# Substitutions in an antibody Fv against a DUF4265 protein

The target, a DUF4265 domain-containing protein from Neisseriaceae: MKKIFFKLTIKDGYPPVSEESIWGDKVEDNIFKIKNIPFYTKDVSFDDTVSVIEKNENLYYKKTVKSSGNSTIRVIFFSEEEIDECISHFEEMGCDYEKFSSNFISINIPITLNIEIVLNYLEYLSSKEIADYEYGKISQ

The starting Fv: VH: EVKLLESGGGLVKPGGSLKLSCTASGIILSNSITSWVRQIPEKRLEWVASIMLTGYTYYPDSVAGRFTISRDNVRNILYLQMSSLRSEDTALYYCARGRLLSYWGQGTLVTVSS VL: DIVMTQAAFSNPVTLGTSASISCRSTKSVVDPYGLLLLYWYLQKPGQSPQLLIYQVSNRFSGVPNRFSSSGSGTDFTLRISRVEAEDVGVYYCAQRDGESITFGGGTKLEIK

Here is the predicted structure of the unmutated complex.
Amino acid sequence: MKKIFFKLTIKDGYPPVSEESIWGDKVEDNIFKIKNIPFYTKDVSFDDTVSVIEKNENLYYKKTVKSSGNSTIRVIFFSEEEIDECISHFEEMGCDYEKFSSNFISINIPITLNIEIVLNYLEYLSSKEIADYEYGKISQ
Amino acid sequence: EVKLLESGGGLVKPGGSLKLSCTASGIILSNSITSWVRQIPEKRLEWVASIMLTGYTYYPDSVAGRFTISRDNVRNILYLQMSSLRSEDTALYYCARGRLLSYWGQGTLVTVSS
Amino acid sequence: DIVMTQAAFSNPVTLGTSASISCRSTKSVVDPYGLLLLYWYLQKPGQSPQLLIYQVSNRFSGVPNRFSSSGSGTDFTLRISRVEAEDVGVYYCAQRDGESITFGGGTKLEIK
């Protein structure tokens, strides 16, 4: 696997980071499949196929050449007491997750899972003041 | 107990600038989407800015390029920097917390008048 | 652009009877992610708005069950059974479309 760098579009100083590195597996020359769940970029989701440009031994995202159909959502929890139960529920639905911090995660929603089910749960969590959520790349 | 308190409103001339603050207690602002919503007294509500969990910011066309939302995570304060103010920007400005806009402050009045 | 339209006033109601408040969008609005993110807020006199209903028909925490909401496509209705004096205020519908939020003009509930 190699790291692929994604330049982030910053508007008025936000987001607070200018780039994100994401793991990819080489498919062919300058073509990689994304192999972790993005946290900041809205350009790709897990298993998207991308083209890259090499600069100074680093690989930079150029464009998505084939969408996996997977979607990405960021979730932050207000407290730690309910995190493990909520994560287990996402996994039971068929989502994967990666932690950015102890209370901030990114979830992958595979193309085979009806995103409405996941969004209904997220709206419920927000209504109970357990979590809040933000869209990444949404493909469905 | 969660409390949101807006401040920094006042009278300003057209073309002027003003910076609003929203202080929060009982919550960490960076753990939620936070937004500014304005209201002409007893009239319609208009969303004017949001800052996302990741820090992305969004604005409607009516204020884009003139208003800037920001957050000081150390002090737990949400800001709205307003510039090139117009009479149409006269409103009561609320901060609101969460994607559902489930908690609102009491608002701070901005009056743009010659 | 999506416009959310509400009548400025409801028909005045007698305490203890039911009221209905309508909200209409200018076109069928489905979140491009397949979910109708329609909300209702109440602003009581002298107060800031409070959330009543999320995602078309779900009551927010602490909202009495005499509040209900339904709808689809372009048409949505908030219904209040057994109206009480404390229900007086302006009712706003709102729709989230991605990161953007659009409010209706508000409907003032009046008691006879």
């Amino acid at each position: 696997m190699k790291k692929i760098f994604f330049k982030l579009t910053i508007k008025d100083g936000y987001p607070p980071v200018s780039e994100e590195s994401i793991w990819g597996d080489k498919v062919e020359d300058n073509i990689f499949k994304i192999k972790n769940i993005p946290f900041y970029t809205k350009d790709v989701s897990f298993d998207d196929t991308v083209s890259v440009i090499e600069k100074n031994e680093n690989l930079y995202y150029k464009k998505t050449v084939k969408s996996s159909g997977n979607s990405t959502i960021r979730v932050i929890f207000f407290s730690e007491e309910e995190i493990d139960e909520c994560i287990s529920h996402f996994e039971e639905m068929g989502c994967d997750y990666e932690k950015f911090s102890s209370n901030f995660i990114s979830i992958n929603i595979p193309i085979t899972l009806n995103i409405e089910i996941v969004l209904n749960y997220l709206e419920y969590l927000s209504s109970k003041e357990i979590a809040d959520y933000e869209y990444g790349k949404i493909s469905q | 107990e969660v409390k949101l308190l807006e401040s920094g409103g006042g009278l300003v001339k057209p073309g002027g600038s003003l910076k609003l603050s929203c202080t929060a207690s009982g919550i960490i602002l960076s753990n939620s989407i936070t937004s500014w919503v304005r209201q002409i007294p007893e009239k319609r509500l208009e969303w004017v800015a949001s800052i996302m969990l990741t820090g992305y910011t969004y604005y409607p066309d009516s204020v884009a390029g003139r208003f800037t939302i920001s957050r000081d995570n150390v002090r737990n304060i949400l800001y709205l920097q307003m510039s090139s103010l117009r009479s149409e920007d006269t409103a009561l400005y609320y901060c609101a917390r969460g994607r559902l806009l489930s908690y609102w402050g009491q608002g701070t009045l901005v009056t743009v008048s010659s | 652009d999506i416009v959310m339209t509400q009548a400025a006033f409801s028909n005045p109601v007698t305490l203890g009877t039911s009221a209905s408040i309508s909200c209409r969008s200018t076109k069928s609005v489905v979140d491009p992610y397949g979910l109708l993110l329609l909300y209702w807020y109440l602003q009581k006199p002298g107060q800031s708005p409070q959330l009543l209903i999320y995602q078309v028909s779900n009551r927010f925490s602490g909202v009495p069950n005499r509040f209900s909401s339904s709808g689809s496509g372009t048409d949505f209705t908030l219904r209040i059974s057994r109206v009480e004096a404390e229900d007086v205020g302006v009712y706003y519908c709102a729709q989230r479309d991605g990161e953007s939020i659009t409010f209706g003009g508000g409907t003032k509930l009046e008691i006879k």

The site spans a helix (E116 to S127), strands (R74, I76, F104, D132 to Y135) and loops bearing Y14, Y40, K42, F78 and E129. Every structure and binding outcome here comes from computation rather than experiment.

Antibody residues are marked heavy or light and numbered sequentially along each chain; unmarked residues are the target's. Each variant is built on, and compared with, the best design so far, and only predicted improvements are carried forward.

## Heavy Y to M at position 56

Heavy Y56 rests against P15 and hydrogen-bonds to the Y40 backbone. The variant is predicted to bind far less strongly than the starting design. It has no reliable placement to inspect, but methionine lacks both the ring and the hydroxyl behind those contacts.

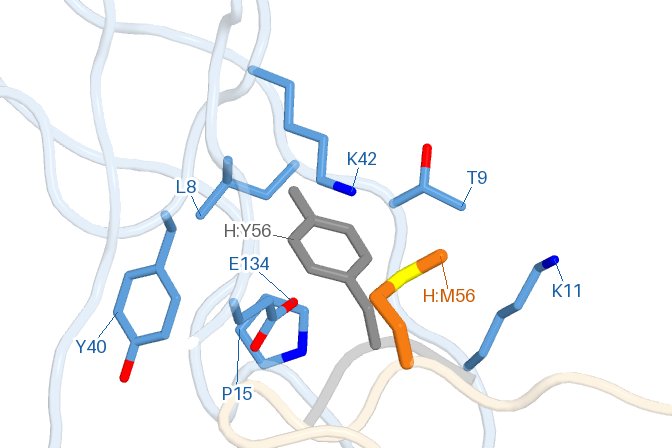
Heavy Y to M at position 56, old side chain gray and new orange, with target residues including P15 and Y40 in blue. Here and below, any dashes link polar atoms that lie close in one sampled model; the text follows the consensus of the predictions, so the two can differ.

## Heavy Y to R at position 58

Heavy Y58 hydrogen-bonds to K42. The modelled complex is likely far looser with arginine. Its geometry is uncertain, though a positive charge beside lysine plausibly replaces the bond with repulsion.

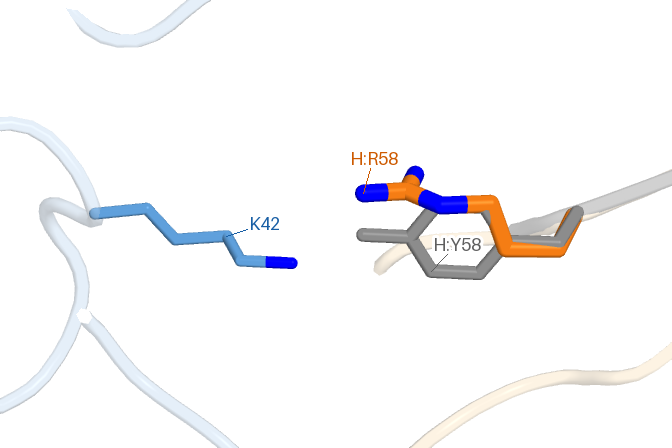
Heavy Y to R at position 58, overlaid on the earlier pose beside target K42.

## Heavy Y to L at position 59

Heavy Y59 lies against K11. The variant's predicted affinity is about the same. Leucine only grazes K11, while heavy T68 gains a hydrogen bond to D12, perhaps compensating.

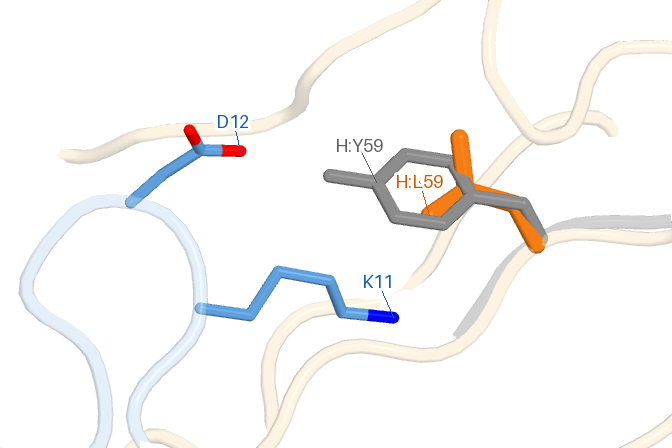
Heavy Y to L at position 59, with target K11 and D12.

## Heavy R to K at position 97

Heavy R97 contacts F78. With lysine present, the binder's hold is expected to loosen. Lysine still reaches F78 and forms a salt bridge with E129, which also gains a hydrogen bond from heavy S102. However, heavy Y103 loses its bond to E129 and light L37 leaves E123, losses that may outweigh the gains.

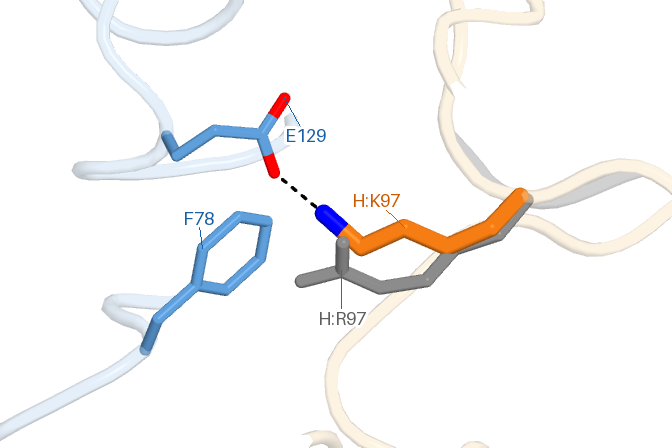
Heavy R to K at position 97, with target F78 and E129.

## Heavy T to S at position 54 and Y to E at 103; light P to S at 32 and Y to A at 39

Heavy T54 sits among F39, Y40 and R74 and hydrogen-bonds to E134. Heavy Y103 bonds to E129, light Y39 bonds to E123, and light P32 brushes Q140. Modelled with the target, this variant seems about as strong a binder.

Heavy S54 keeps the E134 bonds but packs less, light A39 loses E123, and heavy E103 brings like charge near E129. A new salt bridge from heavy R97 to E129 may help offset these costs.

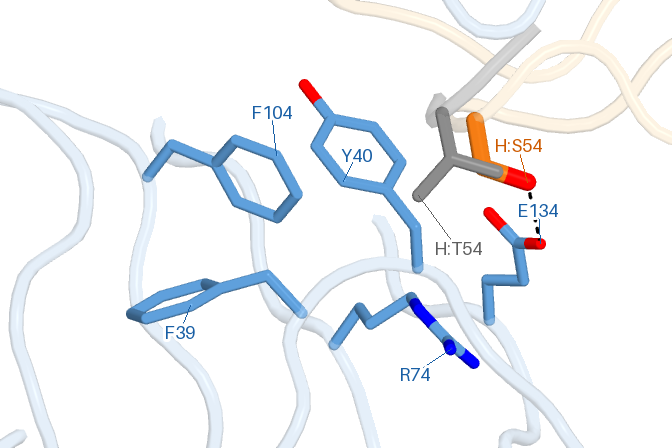
Heavy T to S at position 54, with target F39, Y40, R74 and E134.

## Heavy R to H at position 99

Heavy R99 lies against Y133 and Y135, hydrogen-bonds to Y133 and makes a backbone bond to D132. In this model, histidine leaves the binder far worse at binding. It retains the bonds and adds one to E123, but misses Y135. Arginine's reach or charge may matter more than the extra bond.

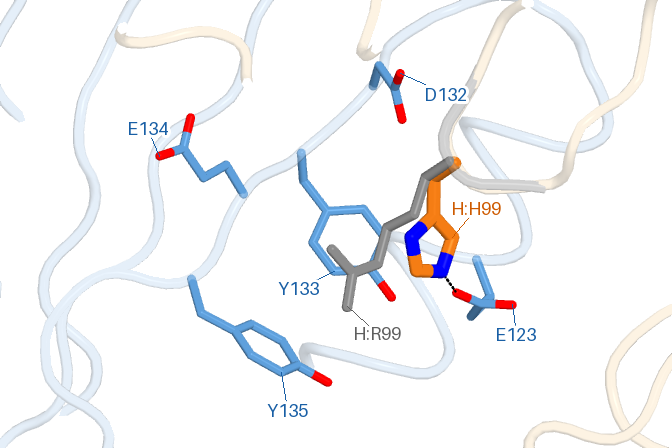
Heavy R to H at position 99, with target E123, Y133 and Y135.

## Heavy G to Y at position 55

Heavy G55 scarcely meets Y14 and P15. The variant is predicted to bind less strongly. Tyrosine packs against Y14 and P16, but the salt bridge from light E99 to K42 disappears. Glycine may permit a loop shape that a bulky residue disturbs.

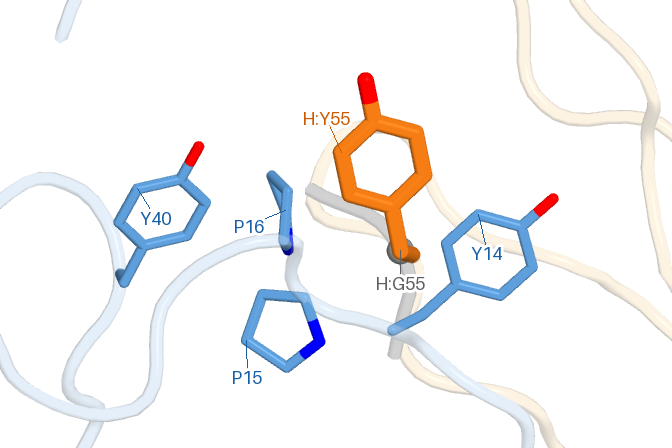
Heavy G to Y at position 55, with target Y14, P15 and P16.

## Heavy S to G at position 32 and R to N at 97; light G to L at 98 and E to I at 99

Both heavy residues touch F78, light G98 skims Y135, and light E99 pairs with K42. The computed complex is likely much looser, and no dependable arrangement emerges. Removing the salt bridge may contribute, but no single substitution can be blamed.

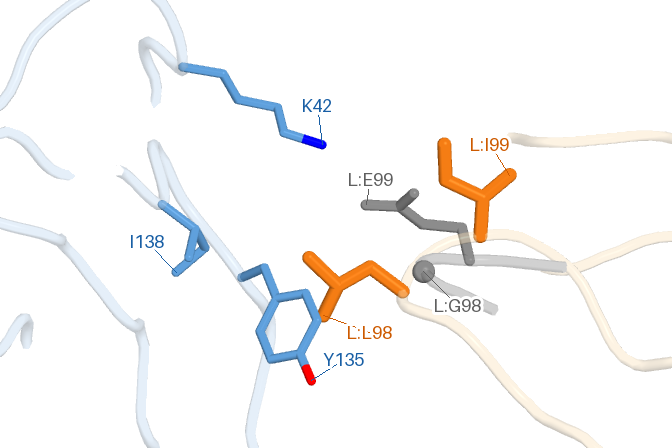
Light G to L at position 98 and E to I at 99, overlaid on the earlier pose near target K42, Y135 and I138.

## Light Y to F at position 33

Light Y33 leans on Y135 and I138. Predicted affinity seems essentially unchanged. Phenylalanine keeps both contacts and adds L119, suggesting that the hydroxyl is dispensable.

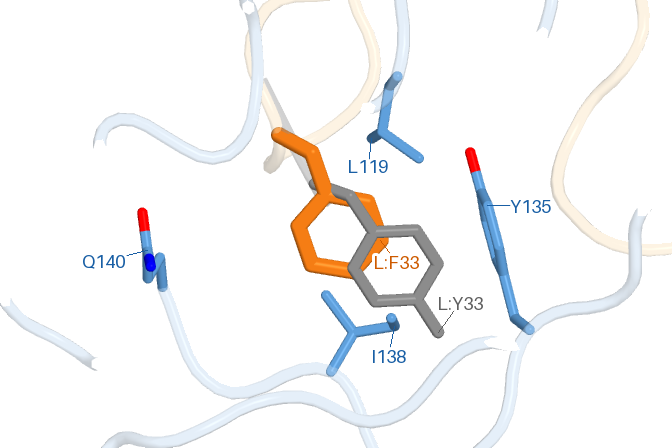
Light Y to F at position 33, with target L119, Y135 and I138.

## Heavy T to L at position 57

Heavy T57 makes only glancing contact with K11 and Y14. With leucine present, the hold is expected to tighten. Leucine settles against Y14, probably burying more nonpolar surface on its ring. This becomes the best design so far.

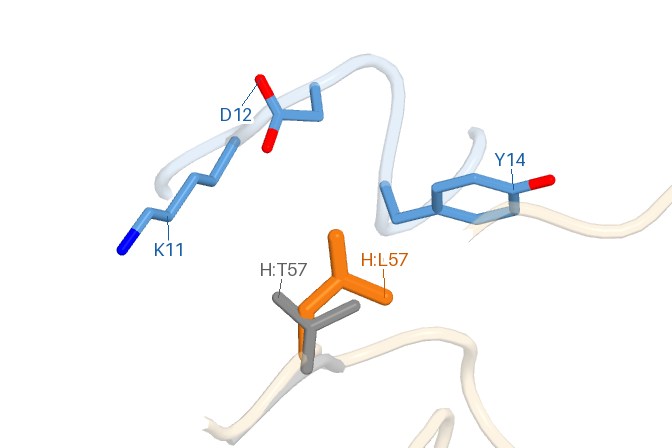
Heavy T to L at position 57, with target K11, D12 and Y14.

## Heavy L to Q at position 100

Heavy L100 rests on S126 and S127. The modelled variant is seemingly a stronger binder and is carried forward. Glutamine preserves that packing while hydrogen-bonding to the E123 side chain and the backbones of E123 and S127. An amide apparently suits this polar helix end better than a hydrocarbon does.

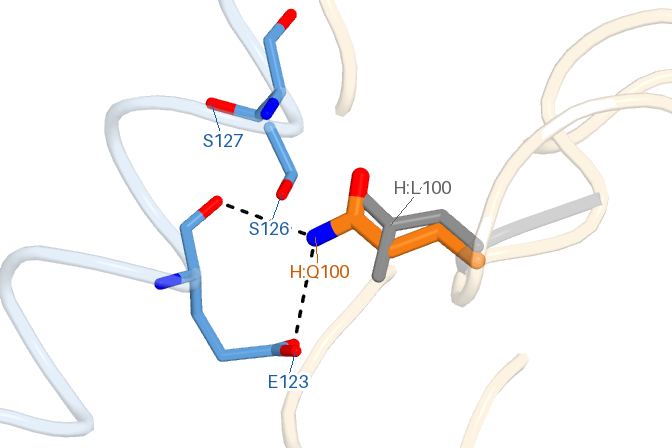
Heavy L to Q at position 100, with target E123, S126 and S127.

## Heavy L to R at position 57 and R to K at 97; light Y to F at 33 and Y to H at 39

Heavy L57 touches Y14, heavy R97 touches F78, light Y33 meets Y135 and I138, and light Y39 bonds to E123. In this model, the combination appears far worse at binding, and its contacts cannot be assigned. Heavy K97 is unfavorable alone, and giving up heavy L57 plausibly adds to the cost.

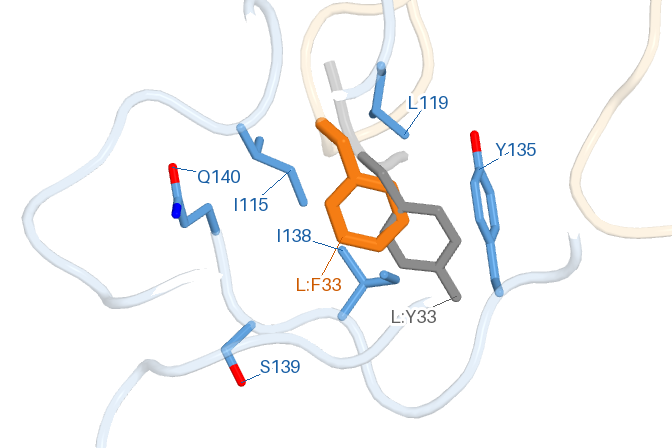
Light Y to F at position 33, overlaid on the earlier pose near target L119, Y135 and I138.

## Heavy R to Y at position 99

Heavy R99 still contacts D132, Y133 and Y135. The variant is predicted to bind far less strongly than the best design so far. Tyrosine keeps D132 and Y133 but, like histidine, loses Y135; the bond from heavy Y58 to K42 also goes. Neither ring seems able to replace a long, flexible cation.

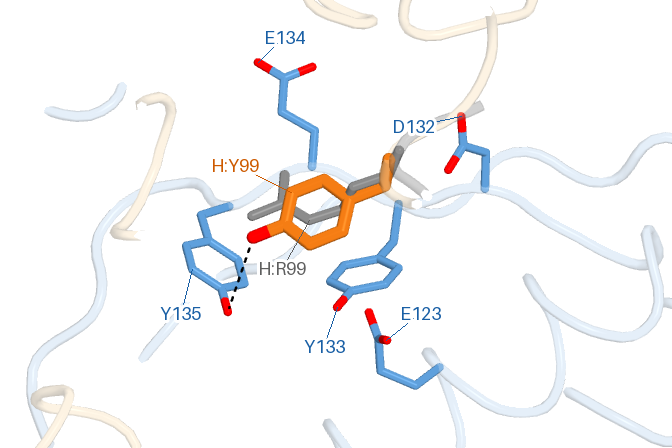
Heavy R to Y at position 99, with target D132, Y133 and Y135.

## Heavy S to M at position 30

Heavy S30 hardly reaches I76. The modelled complex is likely about as tight with methionine. The longer side chain engages I76 no further, consistent with a peripheral position.

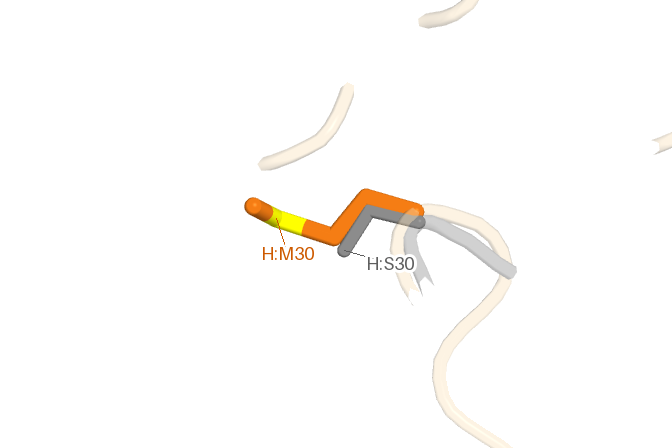
Heavy S to M at position 30, with no target residue near enough to draw.

## Heavy T to V at positions 34 and 54 and L to I at 57; light D to P at 31

Heavy T34 has no lasting target contact, heavy T54 bonds to E134, heavy L57 touches Y14, and light D31 bonds to Y135. The variant's predicted affinity is higher, so all four substitutions are kept.

Heavy V54 gives up the side-chain bond to E134, retains the backbone bond and adds F104 to its neighbors F39, Y40 and R74. Heavy I57 stays on Y14, light P31 meets E116, and heavy V34 remains out of contact. A methyl replacing a hydroxyl may suit the aromatic surroundings of heavy position 54, but the gain belongs to the group.

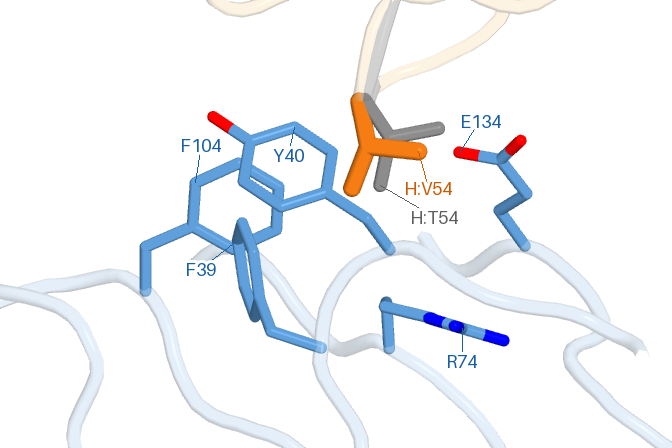
Heavy T to V at position 54, with target F39, Y40, R74, F104 and E134.

## Light P to H at position 31

Light P31 sits against E116. With histidine present, the hold is expected to stay about the same. Histidine merely brushes Q140 and light L35 leaves L119, suggesting that the lost contacts contribute little. Proline stays.

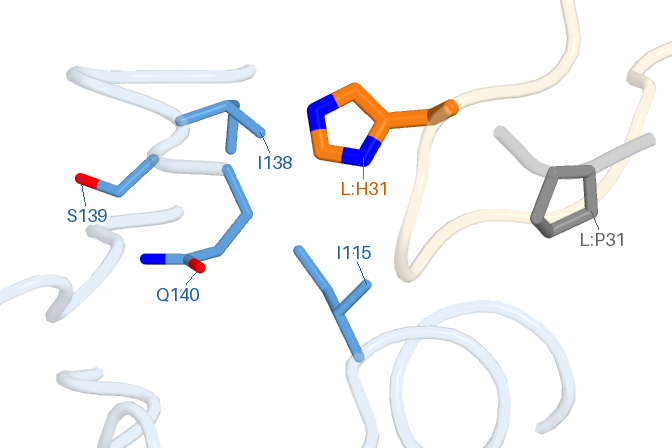
Light P to H at position 31, with the old binder overlaid on the new pose near target I115, I138 and Q140.

## The resulting design and the target's preferences

The best design overall: VH: EVKLLESGGGLVKPGGSLKLSCTASGIILSNSIVSWVRQIPEKRLEWVASIMLVGYIYYPDSVAGRFTISRDNVRNILYLQMSSLRSEDTALYYCARGRQLSYWGQGTLVTVSS VL: DIVMTQAAFSNPVTLGTSASISCRSTKSVVPPYGLLLLYWYLQKPGQSPQLLIYQVSNRFSGVPNRFSSSGSGTDFTLRISRVEAEDVGVYYCAQRDGESITFGGGTKLEIK

It carries heavy V34, V54, I57 and Q100 and light P31. Its interface is modelled confidently, and it is predicted to bind far better than the start.

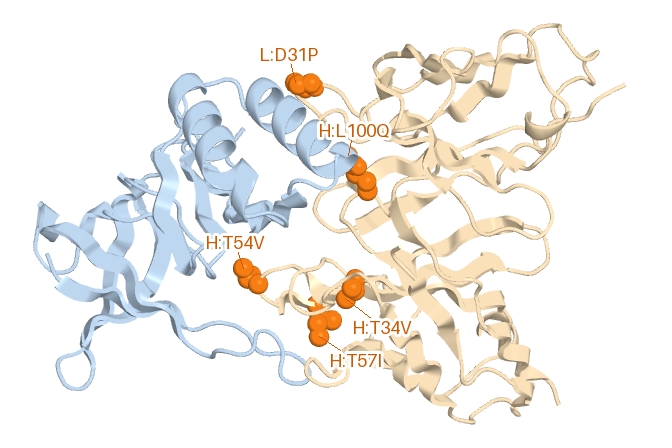
The final complex, target pale blue and binder pale orange, with side chains that differ from the start as orange spheres.

The predictions favor an interface anchored by backbone bonds from heavy positions 53 and 54 to E134 and from heavy 99 to D132. They favor keeping heavy G55, tyrosines at heavy 56 and 58, and arginines at heavy 97 and 99. They reward a branched nonpolar residue at heavy 57 against Y14 and glutamine at heavy 100 against the helix; valine at heavy 54 is supported only in combination.

Heavy 30 and 59 and light 31 and 33 tolerate the substitutions tried. The predictions disfavor rings at heavy 99, bulk at heavy 55, positive charge facing K42 and, more tentatively, losing the salt bridge from light E99 to K42.